# Nanobody design against an Achromobacter DUF1566 domain-containing protein

Target sequence: GGKEFDLIDVEFKDLSSAVTERGEVNGHADWRAPDQEDMMLAYINVPHLFDKDDWYWTNKPYGSCYAWAVDFEGGLVDTWTRRGEFRVRPVRSIIA

Starting nanobody (numbered sequentially, like the target): DVQLVESGGGLVQPGGSLRLSCAASGRIDSIYAMGWFRQAPGKAREFVVAILRRGNTKDAVSLEGRFTISRDNAKNTVYLQINSLRPEDTAVYYCASLLKKSGYLVSEPDDYDYWGQGTLVTVSS

The predicted pose of the binder on its target:
């Protein structure tokens, strides 16, 4: 029961690079940039794996020039210019 | 204890461009973000753009990308590039610094700790 997912190392990337499909890492090829729900669930369940000093990209654009990002220390969700680099924590879903 | 001094305001023609400067001094190592705000007569102070220490930027979507922030770390100065100026851009432009690293919105003027005295931009009609 419940939603499960796996995480790999944090990276700094612009939005374009953050949403690009990844190749194989740790024997899996289904890594993706997280959406806002993924980030919230990860924050709730494994907050110690996230750096609270920085923002994290989600895979959700806002118009052509912006995208949504999450700040875990403040619990904030906001839009930022997509060309800048924020942290990215790729995720995958584990199906039981 | 951060001091901010804006410069570069003046009278410009519609369609023109202008670059404002904001020189920061004092305890500048504690600055987490710098922002530009503006206030037209009779209106509330409005968010324009901001830049984080890391270089990420946010601008007001309503301003249609005509306002760009940049930074020269060697001079401890941020710039506001204003393009395609319109009469409704006439306002006093303020630079502000934010020292907090959490619990903030860069678009919220109440979250900024230090403010410059402003520089007037007038766009002729």
């Amino acid at each position: 029961g419940g939603k499960e997912f796996d995480l790999i190392d944090v990276e700094f990337k612009d939005l374009s690079s953050a949403v690009t499909e990844r190749g194989e890492v740790n024997g899996h090829a289904d890594w993706r940039a997280p959406d806002q729900e993924d980030m919230m669930l990860a924050y709730i369940n494994v907050p110690h794996l996230f750096d609270k000093d920085d923002w994290y990209w989600t895979n959700k654009p806002y118009g052509s020039c912006y995208a949504w990002a999450v700040d875990f220390e403040g619990g904030l969700v906001d839009t930022w210019t997509r060309r800048g680099e924020f942290r990215v924590r790729p995720v995958r879903s584990i199906i039981a | 204890d951060v001091q901010l001094v804006e410069s570069g305001g003046g009278l410009v023609q519609p369609g023109g461009s202008l670059r404002l400067s904001c020189a920061a001094s004092g305890r500048i190592d504690s600055i987490y973000a710098m922002g530009w705000f503006r206030q037209a007569p009779g209106k509330a102070r409005e968010f324009v753009v901001a830049i984080l220490r890391r270089g990420n930027t946010k601008d007001a979507v309503s301003l249609e990308g005509r306002f760009t922030i940049s930074r020269d770390n060697a001079k401890n100065t941020v710039y506001l590039q204003i393009n395609s100026l319109r009469p409704e851009d006439t306002a006093v432009y303020y630079c502000a610094s934010l020292l907090k690293k959490s619990g903030y919105l860069v678009s919220e003027p109440d979250d900024y700790d230090y403010w410059g005295q402003g520089t007037l931009v007038t766009v002729s009609s």

All structures and outcomes here are computed predictions, and none has been tested in the lab.

## 1. Mutant D59E

Binder D59, in CDR2, hydrogen bonds to target Y66 and rests against it. Changing it to glutamate improves the modelled interface. E59 keeps both interactions, and binder framework residue V61 gains contact with target Y62. The extra methylene probably lets the carboxylate reach the tyrosine from a more comfortable position. This mutant becomes the current lead.

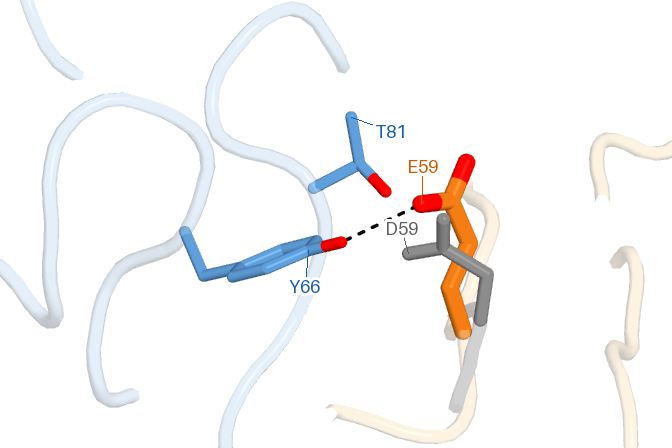
D59E beside target Y66 and T81, with the old side chain in gray, the new one in orange and target residues in blue. The close-ups each come from a single predicted structure, whose polar contacts are dashed; the discussion ignores those that don't recur across predictions.

## 2. Mutant E59D, K100P

E59D returns the binder's partner for target Y66 to aspartate, while K100P replaces a CDR3 lysine with no stable target contact. The predicted effect is strongly negative, and the nanobody no longer has a reliable placement. Since the starting design docks with D59, proline is the likely cause. It restricts the backbone and removes an amide hydrogen, which may distort CDR3 even from outside the interface.

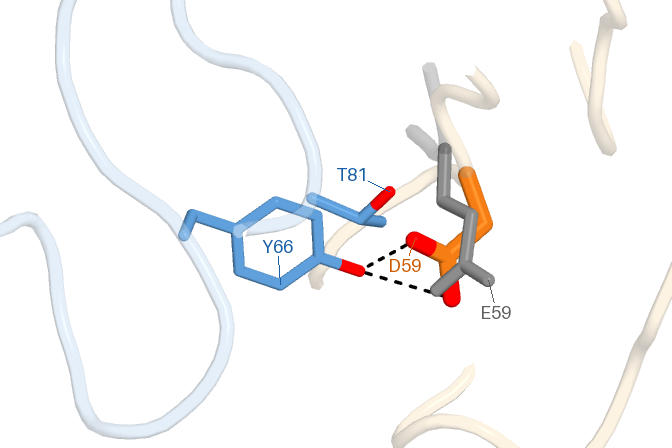
E59D with target Y66 and T81.

## 3. Mutant E59K

Binder E59, hydrogen bonded to target Y66, is given the opposite charge. The modelled interface deteriorates. K59 only grazes Y66, and binder V61 loses target Y62. New contacts from binder N56 to target G84, and from binder S102 to target K52 and D53, do not compensate. Lysine cannot accept a hydrogen bond from the tyrosine hydroxyl as a carboxylate can, which may explain the loss.

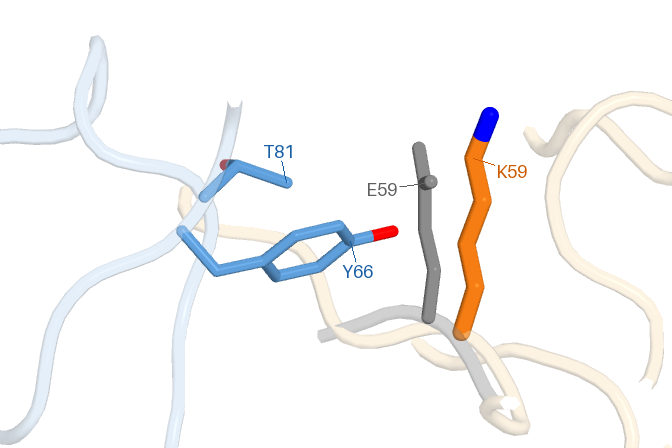
E59K with target Y66 and T81.

## 4. Mutant L52S, N56D

Both mutations are in CDR2. Binder L52 lies against target W80 and F86, while binder N56 touches F86 and hydrogen bonds to the backbone of target E85. The pair is predicted to weaken binding severely, and no convincing complex forms. Serine offers the aromatic rings little nonpolar surface, and aspartate puts a negative charge near E85. Either could be responsible; this mutant does not separate them.

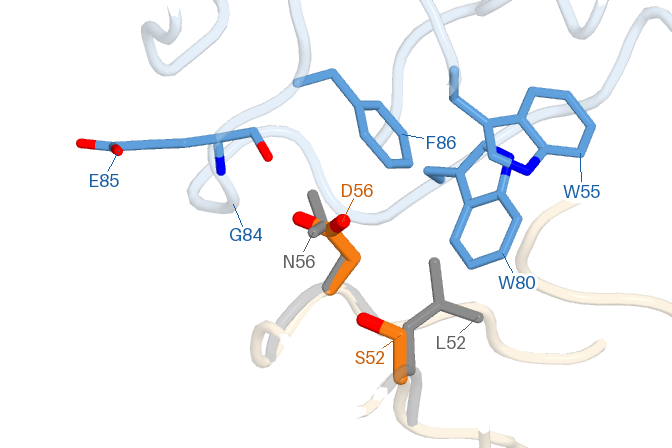
N56D and L52S laid onto the earlier design's pose, with target W55, W80, G84, E85 and F86.

## 5. Mutant K58N

Binder K58, in CDR2, lies along target D78 and W80, forms a salt bridge with D78, and hydrogen bonds to target T79, including its backbone. With asparagine here, the modelled interface deteriorates sharply and the binding mode becomes uncertain. Lysine seems to suit this strand because its long aliphatic stem covers the tryptophan while its charged tip meets the aspartate. Short, neutral asparagine is poorly equipped for either job.

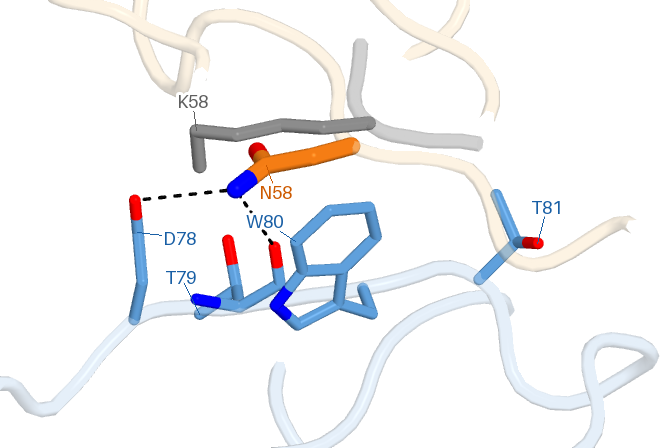
K58N with target D78, T79, W80 and T81.

## 6. Mutant L52F

Phenylalanine replaces the binder leucine that sits against target W80 and F86. The predicted effect is large and negative, leaving no dependable pose. Although the side chain stays hydrophobic, a rigid ring probably does not fit the space that leucine fills. An aromatic patch on the target does not necessarily welcome another aromatic residue.

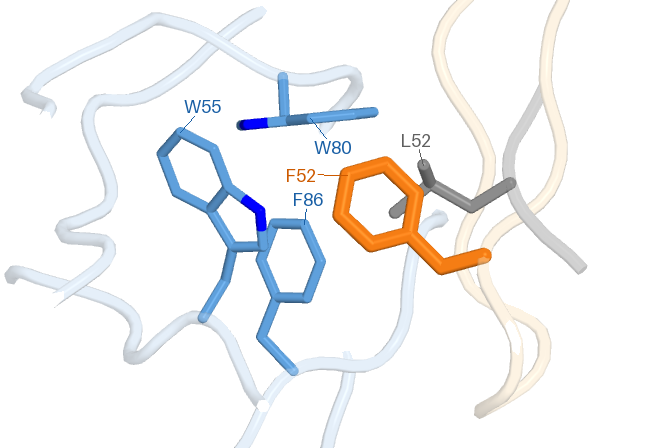
L52F with target W55, W80 and F86.

## 7. Mutant E59Y

The binder glutamate that hydrogen bonds to and leans on target Y66 becomes tyrosine. This mutation is predicted to weaken binding. Y59 touches target T81, but now bonds to Y66 through its own backbone and no longer lies against the ring. The bulkier side chain apparently cannot reproduce the carboxylate's interaction, so the current lead keeps E59.

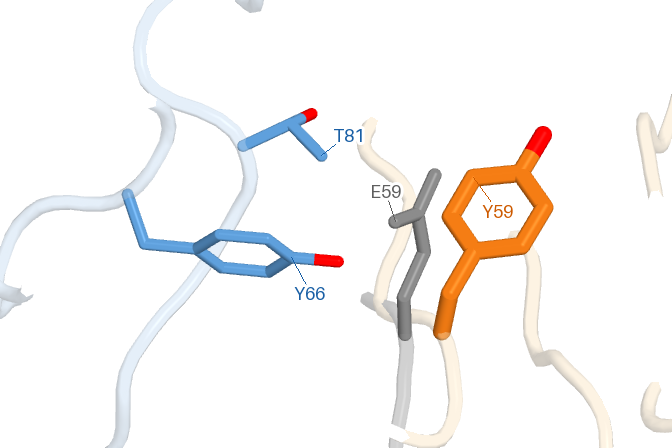
E59Y with target Y66 and T81.

## 8. Mutant N56Y

Binder N56 touches target F86 and hydrogen bonds to the backbone of target E85. Substituting tyrosine has a strongly negative predicted effect, and the nanobody fails to settle in a well-defined position. A small amide can approach the target backbone closely, whereas a phenol ring probably crowds the loop and carries its polar group too far out.

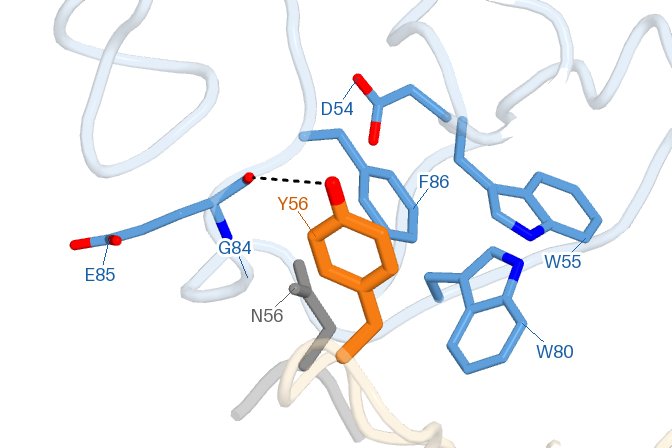
N56Y with target D54, W55, W80, G84, E85 and F86.

## 9. Mutant N56H

Histidine, a smaller ring that can donate hydrogen bonds, takes over from binder N56 next to target F86 and the E85 backbone. The modelled interface deteriorates badly, with no trustworthy docking. Hydrogen bonding ability alone is evidently not enough; the site seems to need asparagine's particular size and geometry.

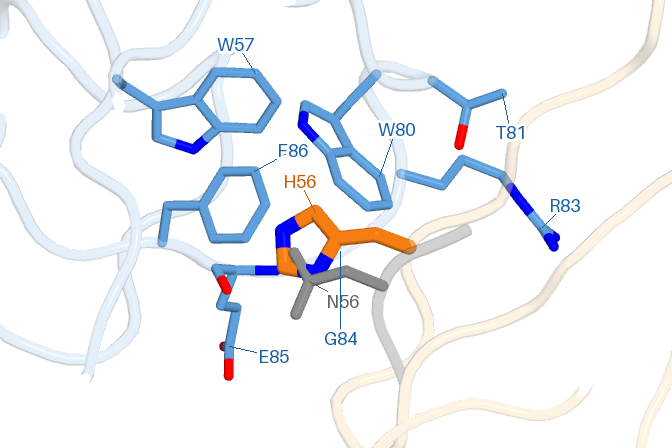
N56H with target W57, W80, T81, R83, G84, E85 and F86.

## 10. Mutant L52K, T57S

Binder L52 contacts target W80 and F86. Binder T57, also in CDR2, pairs backbone to backbone with target T81 and makes further hydrogen bonds to it. Together, L52K and T57S are predicted to weaken binding greatly, and the pose is left unresolved. Serine keeps threonine's hydroxyl, while lysine brings a charge into a nonpolar contact. That makes L52K the stronger suspect, although neither mutation is tested alone.

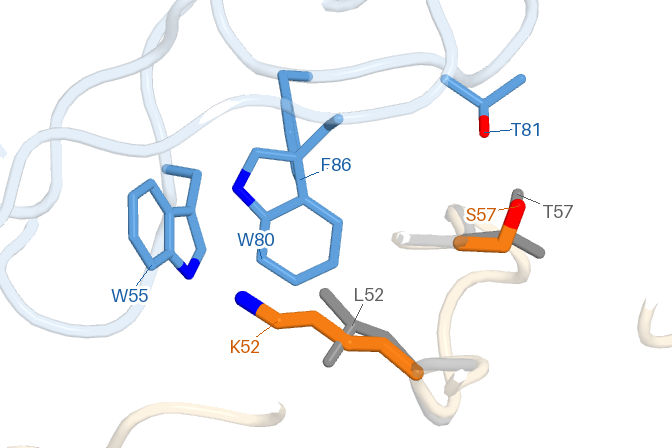
L52K and T57S laid onto the earlier design's pose, with target W55, W80, T81 and F86.

## 11. Mutant S102K

Binder S102, in CDR3, only brushes target E73. Lysine in its place improves the modelled interface. K102 has just as faint a contact with E73, so direct interactions do not explain the gain. One possibility is longer-range attraction to an acidic part of the target that includes D53 and E73. The current lead now carries D59E and S102K.

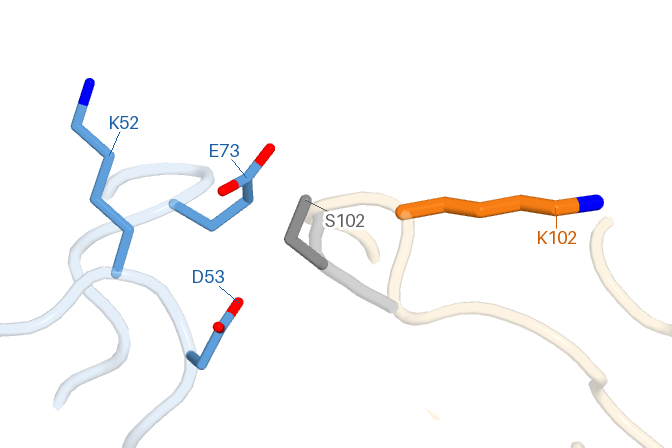
S102K with target K52, D53 and E73.

## 12. Mutant L52V, L105I

Both binder leucines become β-branched residues: L52 meets target W80 and F86, and L105, in CDR3, meets target L76 and D78. The predicted effect is negative. V52 retains W80 but loses F86, while I105 loses D78 and hardly reaches L76. Binder R54 picks up target F12, yet this does not make up the difference. Both replacements appear to cover less of the target, and either may contribute to the decline.

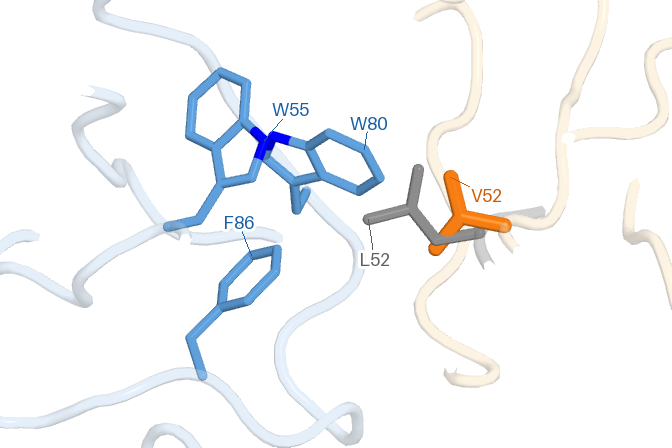
L52V with target W55, W80 and F86.

## 13. Mutant G103Q

Binder G103, in CDR3, makes only glancing contact with target G74 and L76. Glutamine leaves predicted binding essentially unchanged. Q103 lies against target E73 and G74, and binder R54 gains contact with target F12. There seems to be room for a side chain here, but added contact does not automatically bring a benefit. The current lead retains G103.

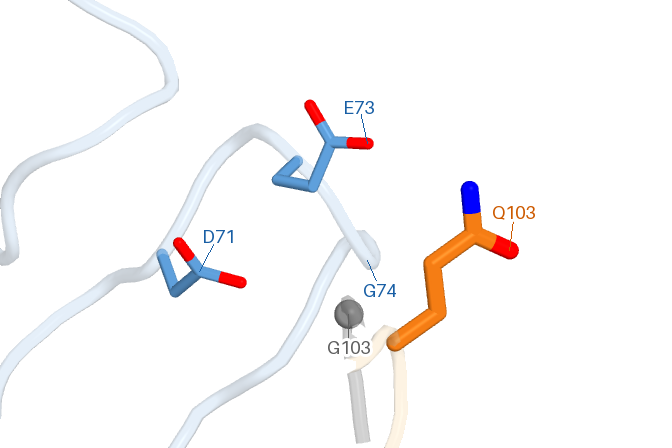
G103Q with target D71, E73 and G74.

## 14. Mutant E59L

In the current lead, binder E59 hydrogen bonds to target Y66 and sits against both Y66 and T81. With leucine, the modelled interface deteriorates greatly. L59 keeps only a hydrogen bond from its backbone to Y66. Binder R54 also loses its salt bridge with target D54, though it gains target F12 and binder N56 gains target G84. Taken with the lysine and tyrosine mutants, this suggests that position 59 needs a carboxylate more than it needs bulk.

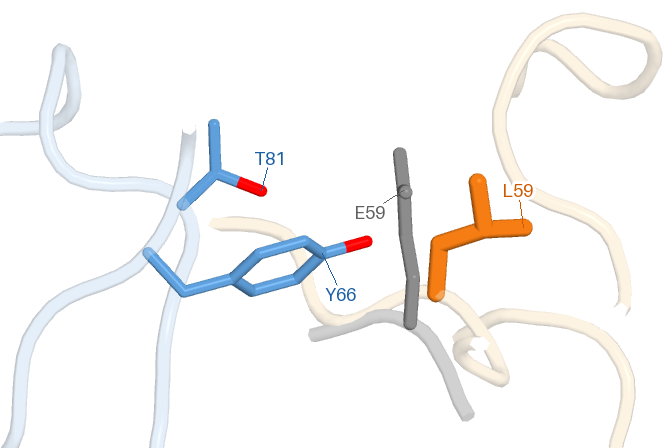
E59L with target Y66 and T81.

## 15. Mutant N56D

Binder N56, which contacts target W80 and F86 and hydrogen bonds to the E85 backbone, now changes to aspartate on its own. The mutation is predicted to weaken binding drastically, and no credible pose remains. Aspartate has nearly the same shape, so the likely problems are the missing amide donor and a negative charge beside E85. N56D could therefore account for the result of mutant 4, leaving the effect of L52S unknown.

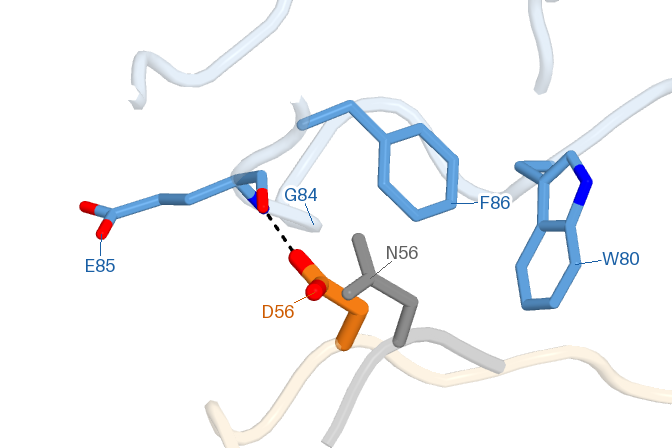
N56D with target W80, G84, E85 and F86.

## 16. Mutant L52Y

Tyrosine replaces binder L52 at its contact with target W80 and F86. The predicted effect is strongly negative, and the nanobody's position on the target becomes uncertain. As with phenylalanine, the ring is probably too large, and the hydroxyl adds a polar group that may be hard to satisfy here.

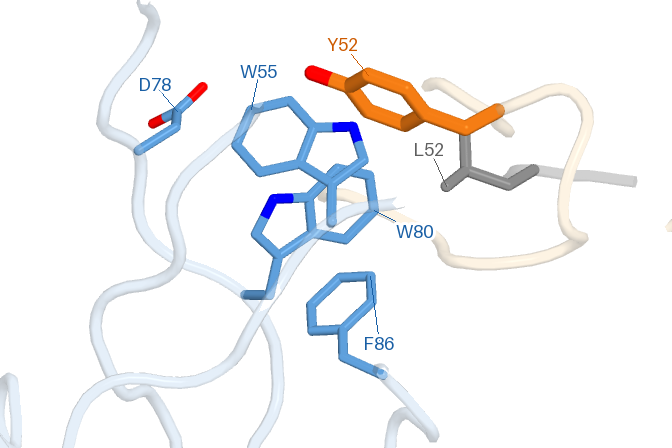
L52Y with target W55, D78, W80 and F86.

## 17. Mutant T57R, L105F

Binder T57 hydrogen bonds to target T81 through both backbone and side chain, and binder L105 rests against target L76 and D78. With arginine and phenylalanine in these positions, the modelled interface improves. R57 preserves the backbone bonds and exchanges the side-chain hydrogen bond for packing against T81. F105 keeps the contacts with L76 and D78, perhaps covering them more fully. The gain cannot be assigned to either mutation alone, and both are carried forward.

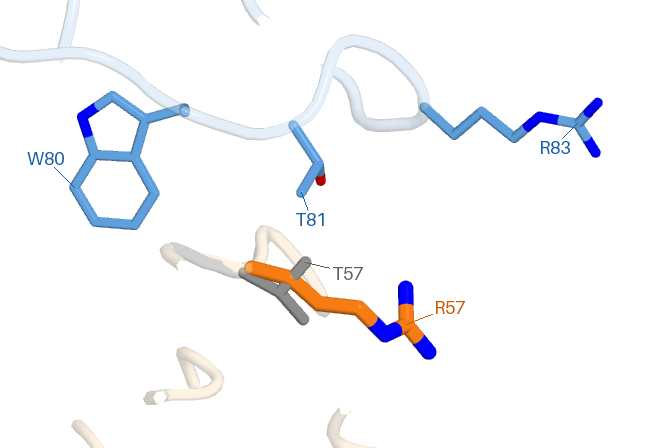
T57R with target W80, T81 and R83.

## The resulting design

The best design combines T57R, D59E, S102K and L105F. It is predicted to bind far better than the starting nanobody, although the modelled interface carries only moderate confidence.

Final sequence: DVQLVESGGGLVQPGGSLRLSCAASGRIDSIYAMGWFRQAPGKAREFVVAILRRGNRKEAVSLEGRFTISRDNAKNTVYLQINSLRPEDTAVYYCASLLKKKGYFVSEPDDYDYWGQGTLVTVSS

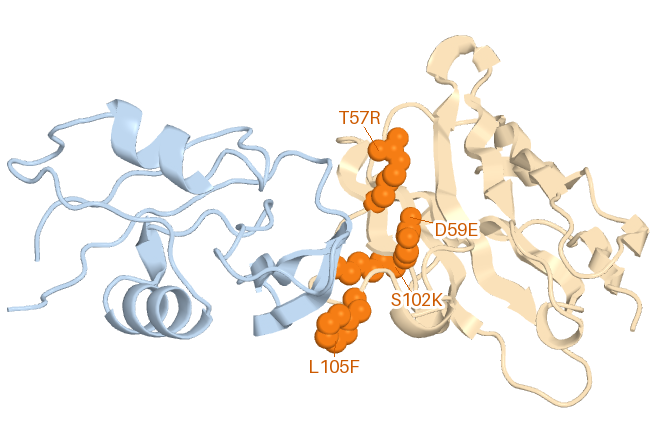
The whole final complex, with the target in pale blue, the binder in pale orange and side chains that differ from the start as orange spheres.

## What the predictions favor for this target

The modelled interface centers on CDR2, which meets the target strand from D78 to T81 and the nearby F86. The predictions favor leucine at binder position 52 against W80 and F86, asparagine at 56 for the E85 backbone, and lysine at 58 for D78, T79 and W80. Position 57 pairs with T81 through its backbone and can accommodate arginine. Glutamate is the best residue tried at 59, facing Y66.

Around this core, basic binder residues complement acidic target loops. In the final model, binder R54 forms salt bridges with target D9 and D54, and binder K101 with target D71 and E73, though neither position is tested by mutation. Lysine is also favored at 102. Binder F105 and V106 supply hydrophobic contact with target L76 and W80, respectively.

The predictions argue against aromatic rings at binder position 52, rings or a negative charge at 56, asparagine at 58, loss of the carboxylate at 59 and, most likely, proline at 100. They also discourage pairing valine at 52 with isoleucine at 105. Overall, they favor preserving the close fit of L52, N56 and K58 and seeking gains around it.